# Fitting a minibinder to a Rop-like protein from Halomonas

The site on this Rop-like protein from Halomonas posed a problem of mixed chemistry. Its helices presented a long strip of leucine, isoleucine, alanine and methionine, interspersed with polar side chains and several acidic ones. A binder had to cover the nonpolar surface while leaving the charged and hydrogen-bonding groups either a partner or access to water.

Target sequence: MRHEKLSNIAQGISGITKIIQEDLRRDADANAQPFINQYHLGCLMSAIEELASQADEMAEEMAEEKEGVSCR

Starting minibinder, 76 residues: NKLVKLIKIQKRAAKAMRRVRKIKGDKKGIKKIIKLLDKLIDAAATAMQNDDEDALEEAEEALEEIEELLDELENQ

Modelled complex:
Amino acid sequence: MRHEKLSNIAQGISGITKIIQEDLRRDADANAQPFINQYHLGCLMSAIEELASQADEMAEEMAEEKEGVSCR
Amino acid sequence: NKLVKLIKIQKRAAKAMRRVRKIKGDKKGIKKIIKLLDKLIDAAATAMQNDDEDALEEAEEALEEIEELLDELENQ
């Protein structure tokens, strides 16, 4: 189950990075304004950081289960 | 874990994109970074889909090149 959650996290972040990169491409290719404003970009970054934090927690839990730390 | 390493690379890439957005006036440098981001995103997708360590390394190398270019552009 943790492998599925990690895969979902990676896919979610990939979708977010694609959206941000497309906004950058549009800004560079024309005099168009970016369509993601500063507030929304901040929201996307916060989501990515929270998802990465959850991935780190899952990695710690998997290491602890392997060592049996939770059964002290 | 390859997925955790990939997630960290993707997070660094997003932070790099935030830095790119603040750069004004050097469109050639920005376009070069955008092409490297295309490479990174494609390599990340391959690494997730095929559990491919070579693709993961390629994504990390693209990210490092992006960060070097950003340091250069921010110091102009």

All structures and outcomes here were computed, and none was confirmed by experiment. Each round made one or two substitutions in the baseline, the best design up to that point, and was judged against it. The starting binder met the target with its first two helices.

## Helix 1 and the adjoining loop

Round 1 changed Q to E at position 10 and K to I at position 15, and the model found binding about as likely as before. Binder Q10 had touched target I13 and hydrogen-bonded to the backbone of target A10, whereas E10 bonded to target S14. Position 15 lay against target M45 with either side chain. One polar arrangement seemed to have replaced another, and neither substitution was kept.

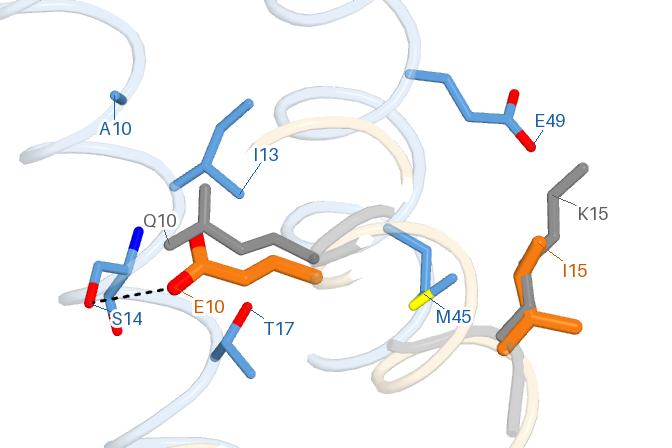
Q to E at position 10 and K to I at position 15, with old side chains gray, new ones orange, and target A10, I13, S14 and M45 blue. In every panel, a dashed line is a polar contact in that particular model; the text counts only contacts that most of the models share.

In round 2, K to E at position 24 left the predicted chance of binding essentially unchanged. Neither side chain held a lasting contact with the target from this loop, which probably explained why reversing the charge mattered so little. The lysine stayed.

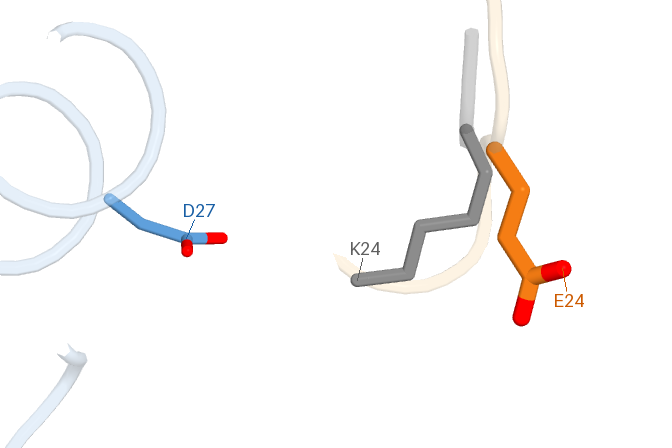
K to E at position 24, shown with target D27.

Round 3 combined K to M at position 11 with A to R at position 14, giving a design less likely to bind, by the model. Binder M11 still touched target I48 and E49, and R14 formed a salt bridge with that glutamate. However, binder I7, M17 and R18 lost contact with target I9, T17 and L41, respectively. A long arginine in place of alanine may have unsettled the helix, though the lost lysine could also have mattered. Both substitutions were dropped.

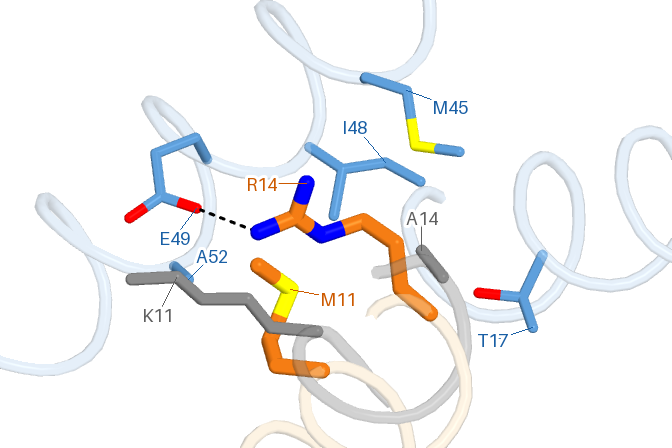
K to M at position 11 and A to R at position 14, with target M45, I48, E49 and A52.

## Contacts along both helices

With L to R at position 37, round 4 made binding far less likely in the model. Binder L37, on helix 2, had rested against target Q21. The variant could not be placed reliably on the target, so there were no new contacts to interpret. A long, charged side chain plausibly fitted poorly in the space that leucine had filled, and L37 was retained.

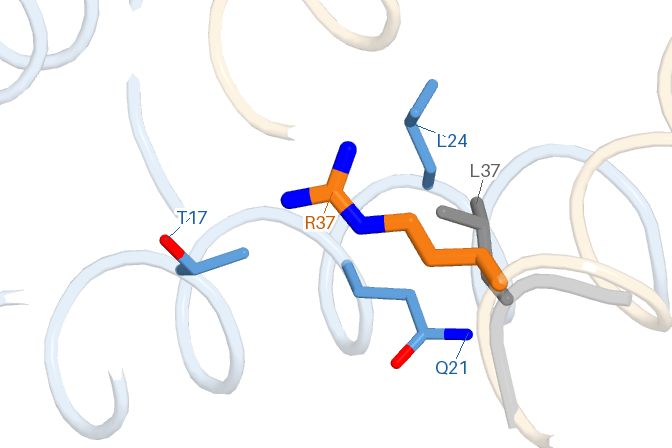
L to R at position 37, with target T17, Q21 and L24.

Round 5 tried R to S at position 21 and K to H at position 31, with no appreciable change in the modelled likelihood of binding. Binder R21 had made a salt bridge to target D23, bonded to the backbone of target I36 and touched target L24, P34 and L41. Serine instead hydrogen-bonded to target Q38, while H31 stayed beside target A28 and added a bond to target D29. Either the arginine mattered less than its contacts suggested, or histidine compensated. The baseline stood.

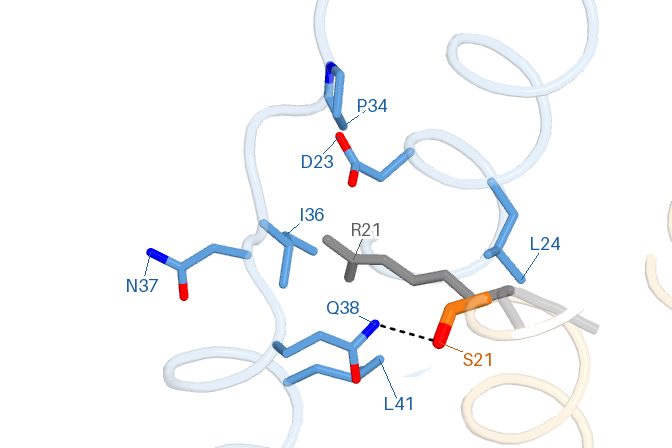
R to S at position 21, with target D23, L24, P34, I36, Q38 and L41.

In round 6, I to M at position 7 and K to A at position 27 lowered the predicted chance of binding. Binder I7 had nestled among target I9, A10, A52 and A55; methionine reached target L6 and I13 but left A52. Binder K27 had only grazed target A28, and alanine made no lasting contact. Farther away, binder I34 and L37 lost their hold on target Q21, suggesting a subtly different seating. Neither substitution went forward.

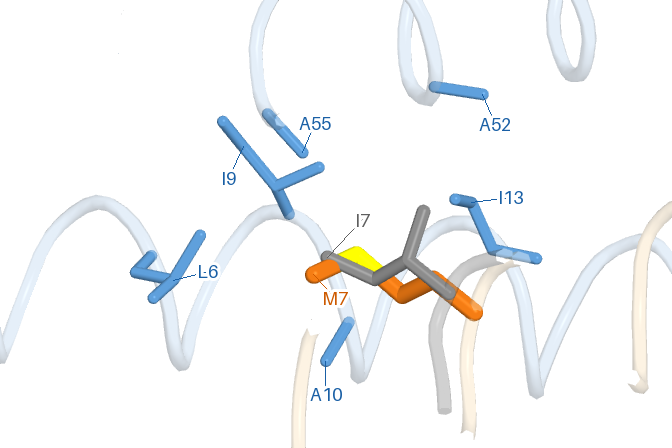
I to M at position 7, among target L6, I9, A10, I13, A52 and A55.

Round 7 changed K to F at position 31, and the model judged the design more likely to bind. Both side chains lay against target A28, but an alanine methyl offers nothing to a charge, and the phenyl ring probably covered it better. Elsewhere, binder K11 gained a salt bridge to target E49, and binder R21 moved its hydrogen bond from the backbone of target I36 to that of I20. F31 entered the baseline.

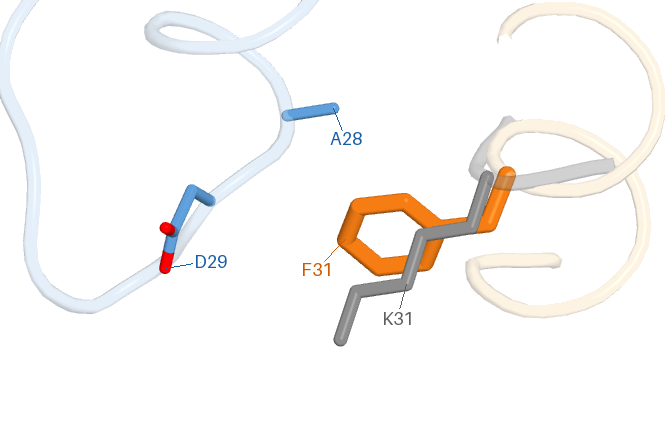
K to F at position 31, beside target A28 and D29.

## The nonpolar strip and its polar borders

Round 8 paired V to L at position 4 with R to Y at position 21; predicted binding was neither more nor less likely. Position 4 exchanged target L6 for A55 and A59. Binder Y21 covered much the same surface as arginine, including target L24 and L41, and replaced the salt bridge to target D23 with a hydrogen bond. These looked like even trades, and neither was adopted.

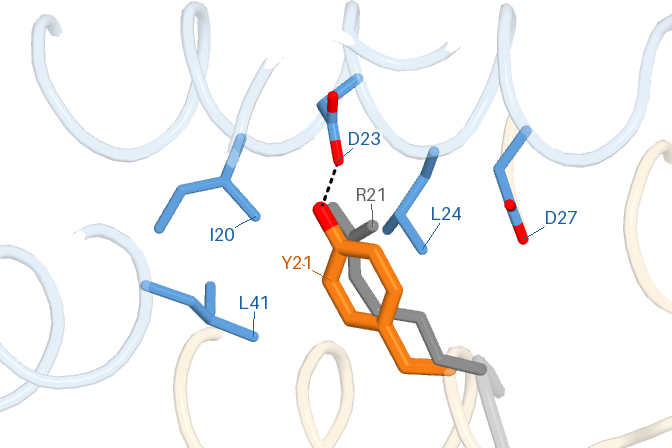
R to Y at position 21, with target I20, D23, L24, D27 and L41.

After K to Y at position 8 and L to A at position 37 in round 9, the design was less likely to bind, by the model. The salt bridge from binder K8 to target D56 gave way to a tyrosine hydrogen bond, and A37 scarcely reached target Q21. Losing either the charge pair or the leucine's bulk could have explained the decline. The baseline kept both original residues.

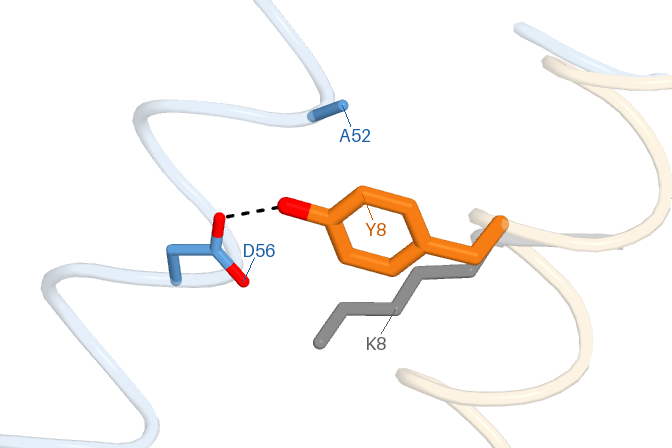
K to Y at position 8, with target A52 and D56.

Round 10 introduced Q to F at position 10 and L to V at position 37, which left the computed prospect of binding about level. Binder F10 kept the contacts with target I13 and S14 and extended to T17, while V37 still reached target Q21. Losses elsewhere, including binder I41 against target Q21, may have offset the ring's extra coverage. The pair was set aside.

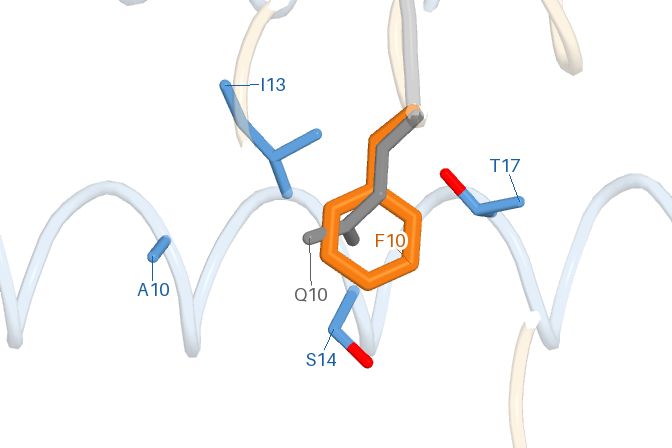
Q to F at position 10, with target A10, I13, S14 and T17.

In round 11, A to V at position 14 gave a design that the model considered about equally likely to bind. Valine touched target T17, I20 and I48 as well as M45, the alanine's original partner. There was evidently room for a small branched side chain, but the added contacts brought no clear benefit, and alanine remained.

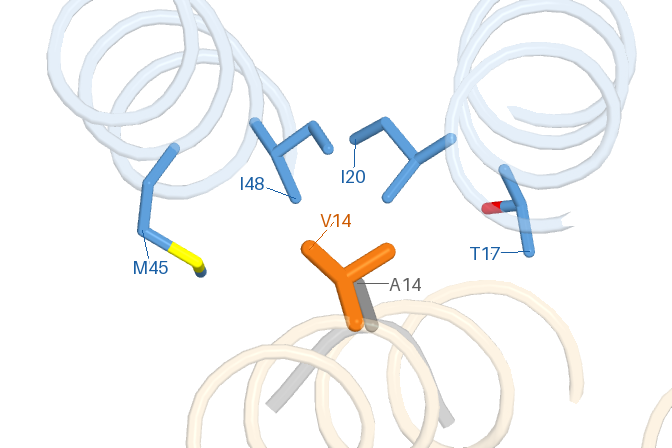
A to V at position 14, among target T17, I20, M45 and I48.

## The two ends of the interface

Round 12 changed L to R at position 3, and binding became less likely in the prediction. Binder L3 had lain across target L6 and S7, whereas arginine only hydrogen-bonded to the serine. The distant bond from the backbone of binder I34 to target Q21 also disappeared. A polar contact was apparently poor compensation for uncovering a leucine, and L3 stayed.

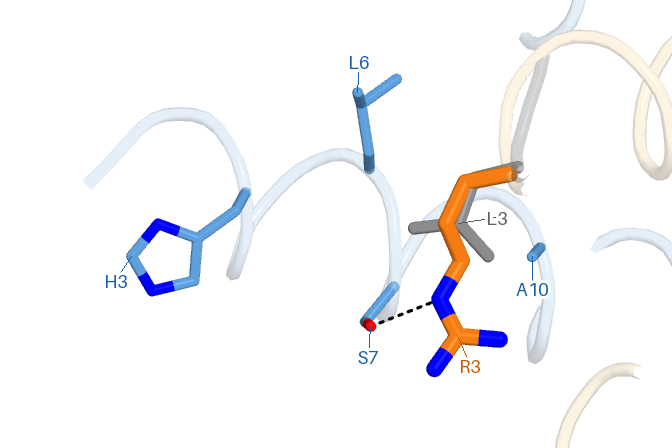
L to R at position 3, with target H3, L6, S7 and A10.

Round 13 took R to F at position 21 and F to Y at position 31, reducing the modelled chance of binding. Binder F21 touched target I20, L24 and L41 but offered no polar partner to target D23. Y31 remained against target A28 and bonded to its backbone. Since the serine variant had also given up D23 without an overall penalty, that loss alone was an incomplete explanation, and the contacts did not settle which substitution was responsible. Both were discarded.

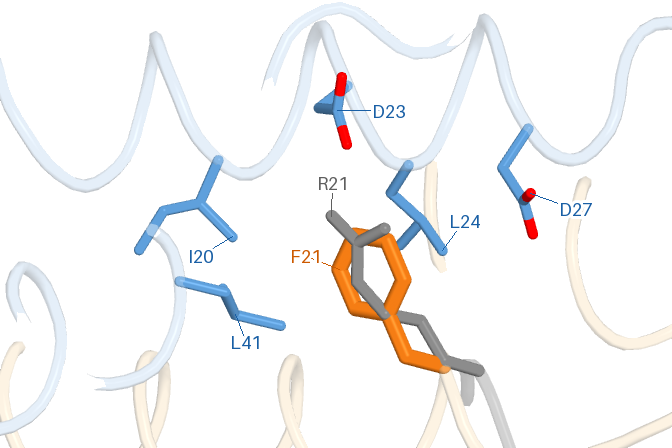
R to F at position 21, with target I20, D23, L24, D27 and L41.

## The face of helix 2

In round 14, I to L at position 41 and M to L at position 48 made the design more likely to bind, by the model. Their partners did not change: target T17, K18 and Q21 for position 41, and target A10 and Q11 for position 48. Binder Q10 regained its bond to the backbone of target A10. Leucine's shape or its preference for helices may have helped, but the contacts showed no clear cause. Both substitutions joined the baseline.

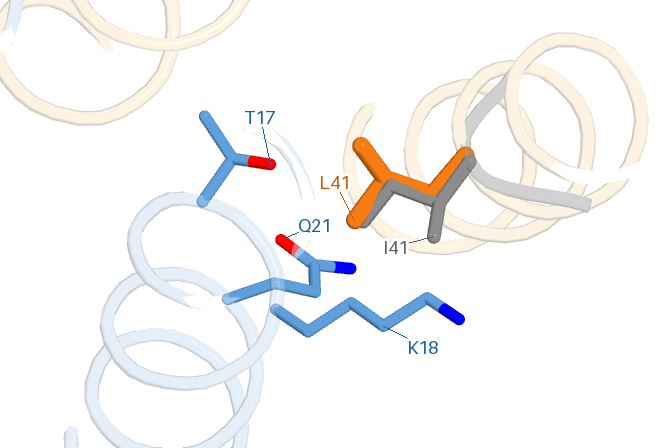
I to L at position 41, with target T17, K18 and Q21.

Round 15, I to T at position 30, made little difference to the predicted likelihood of binding. The isoleucine had merely brushed target A28, and threonine had no persistent partner, so the position seemed peripheral. The substitution was not kept.

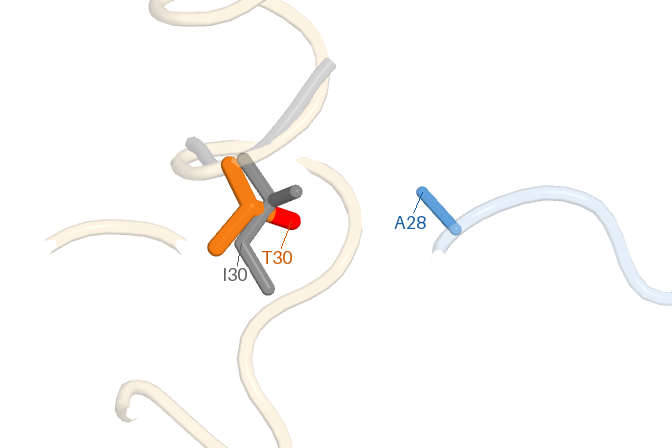
I to T at position 30, shown with target A28.

## The face of helix 1

Round 16 changed M to I at position 17 and V to L at position 20, and the model rated binding far less likely. Binder M17 had spanned target T17, I20, Q21 and L24, and isoleucine no longer reached the threonine. Position 20 still touched target L24, while binder R21 lost some contact with target D23. The changes looked modest for so large a decline. A branched residue may have fitted worse than flexible methionine, or the larger leucine may have crowded its neighbours. Neither was retained.

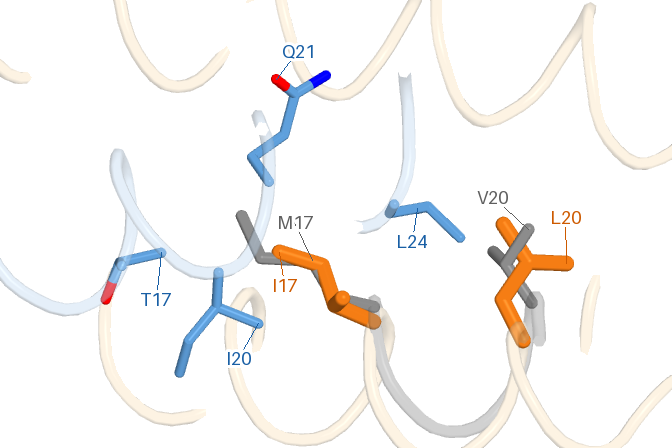
M to I at position 17 and V to L at position 20, with target T17, I20, Q21 and L24.

In round 17, K to R at position 8 and R to Y at position 18 raised the computed likelihood of binding. Binder R8 preserved the salt bridge to target D56. Y18 covered target L41 and M45, where arginine had touched only M45, and binder K11 and A14 gained contacts with target A52 and I48, respectively. An aromatic ring plausibly suited that nonpolar patch, although neither substitution was tested alone. Both were carried forward.

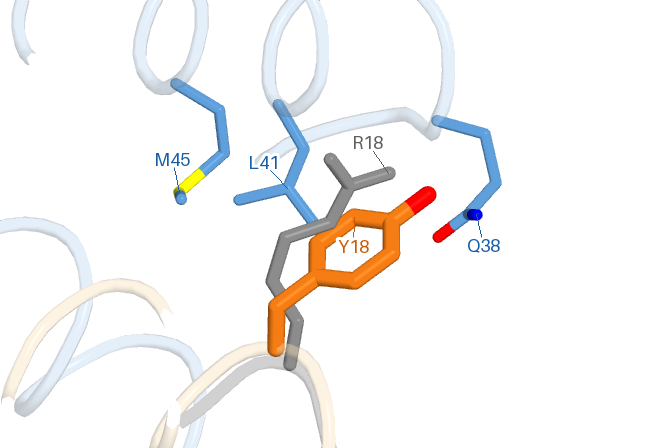
R to Y at position 18, with target Q38, L41 and M45.

## The whole interface

The best design carried R8, Y18, F31, L41 and L48. By the model, it was far more likely to bind than the starting design, and its interface was predicted with confidence.

Final sequence: NKLVKLIRIQKRAAKAMYRVRKIKGDKKGIFKIIKLLDKLLDAAATALQNDDEDALEEAEEALEEIEELLDELENQ

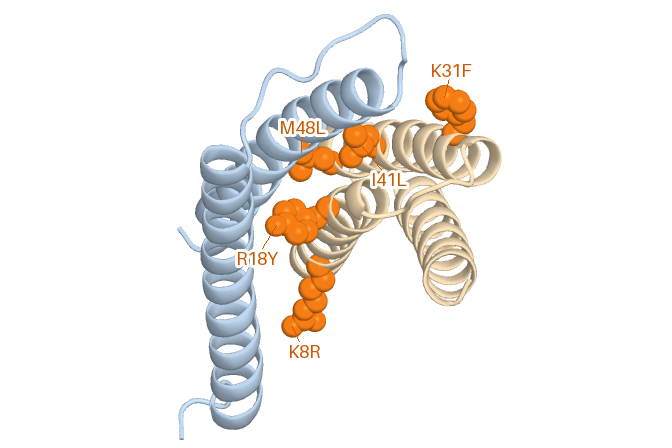
The final complex, with the target pale blue, the binder pale orange and the side chains that differ from the start as orange spheres.

The predictions favored a nonpolar ridge on binder helix 1, made of L3, V4, I7, a small residue at 14, M17, Y18 and V20. Beside it, positive side chains at binder positions 8, 11 and 15 paired with target D56 and E49. On helix 2, they favored phenylalanine at 31 over target A28, an aliphatic residue larger than alanine at 37, and leucines at 41 and 48 together, while binder D38, never varied, met target Q21 and R25. Binder positions 10, 21, 24 and 30 allowed some latitude.

The clearest things to avoid were arginines in place of the leucines at 3 and 37. With less certainty, because they came in pairs, the predictions also disfavored arginine at 14, methionine at 7, loss of the charge at 8, and especially isoleucine at 17 combined with leucine at 20.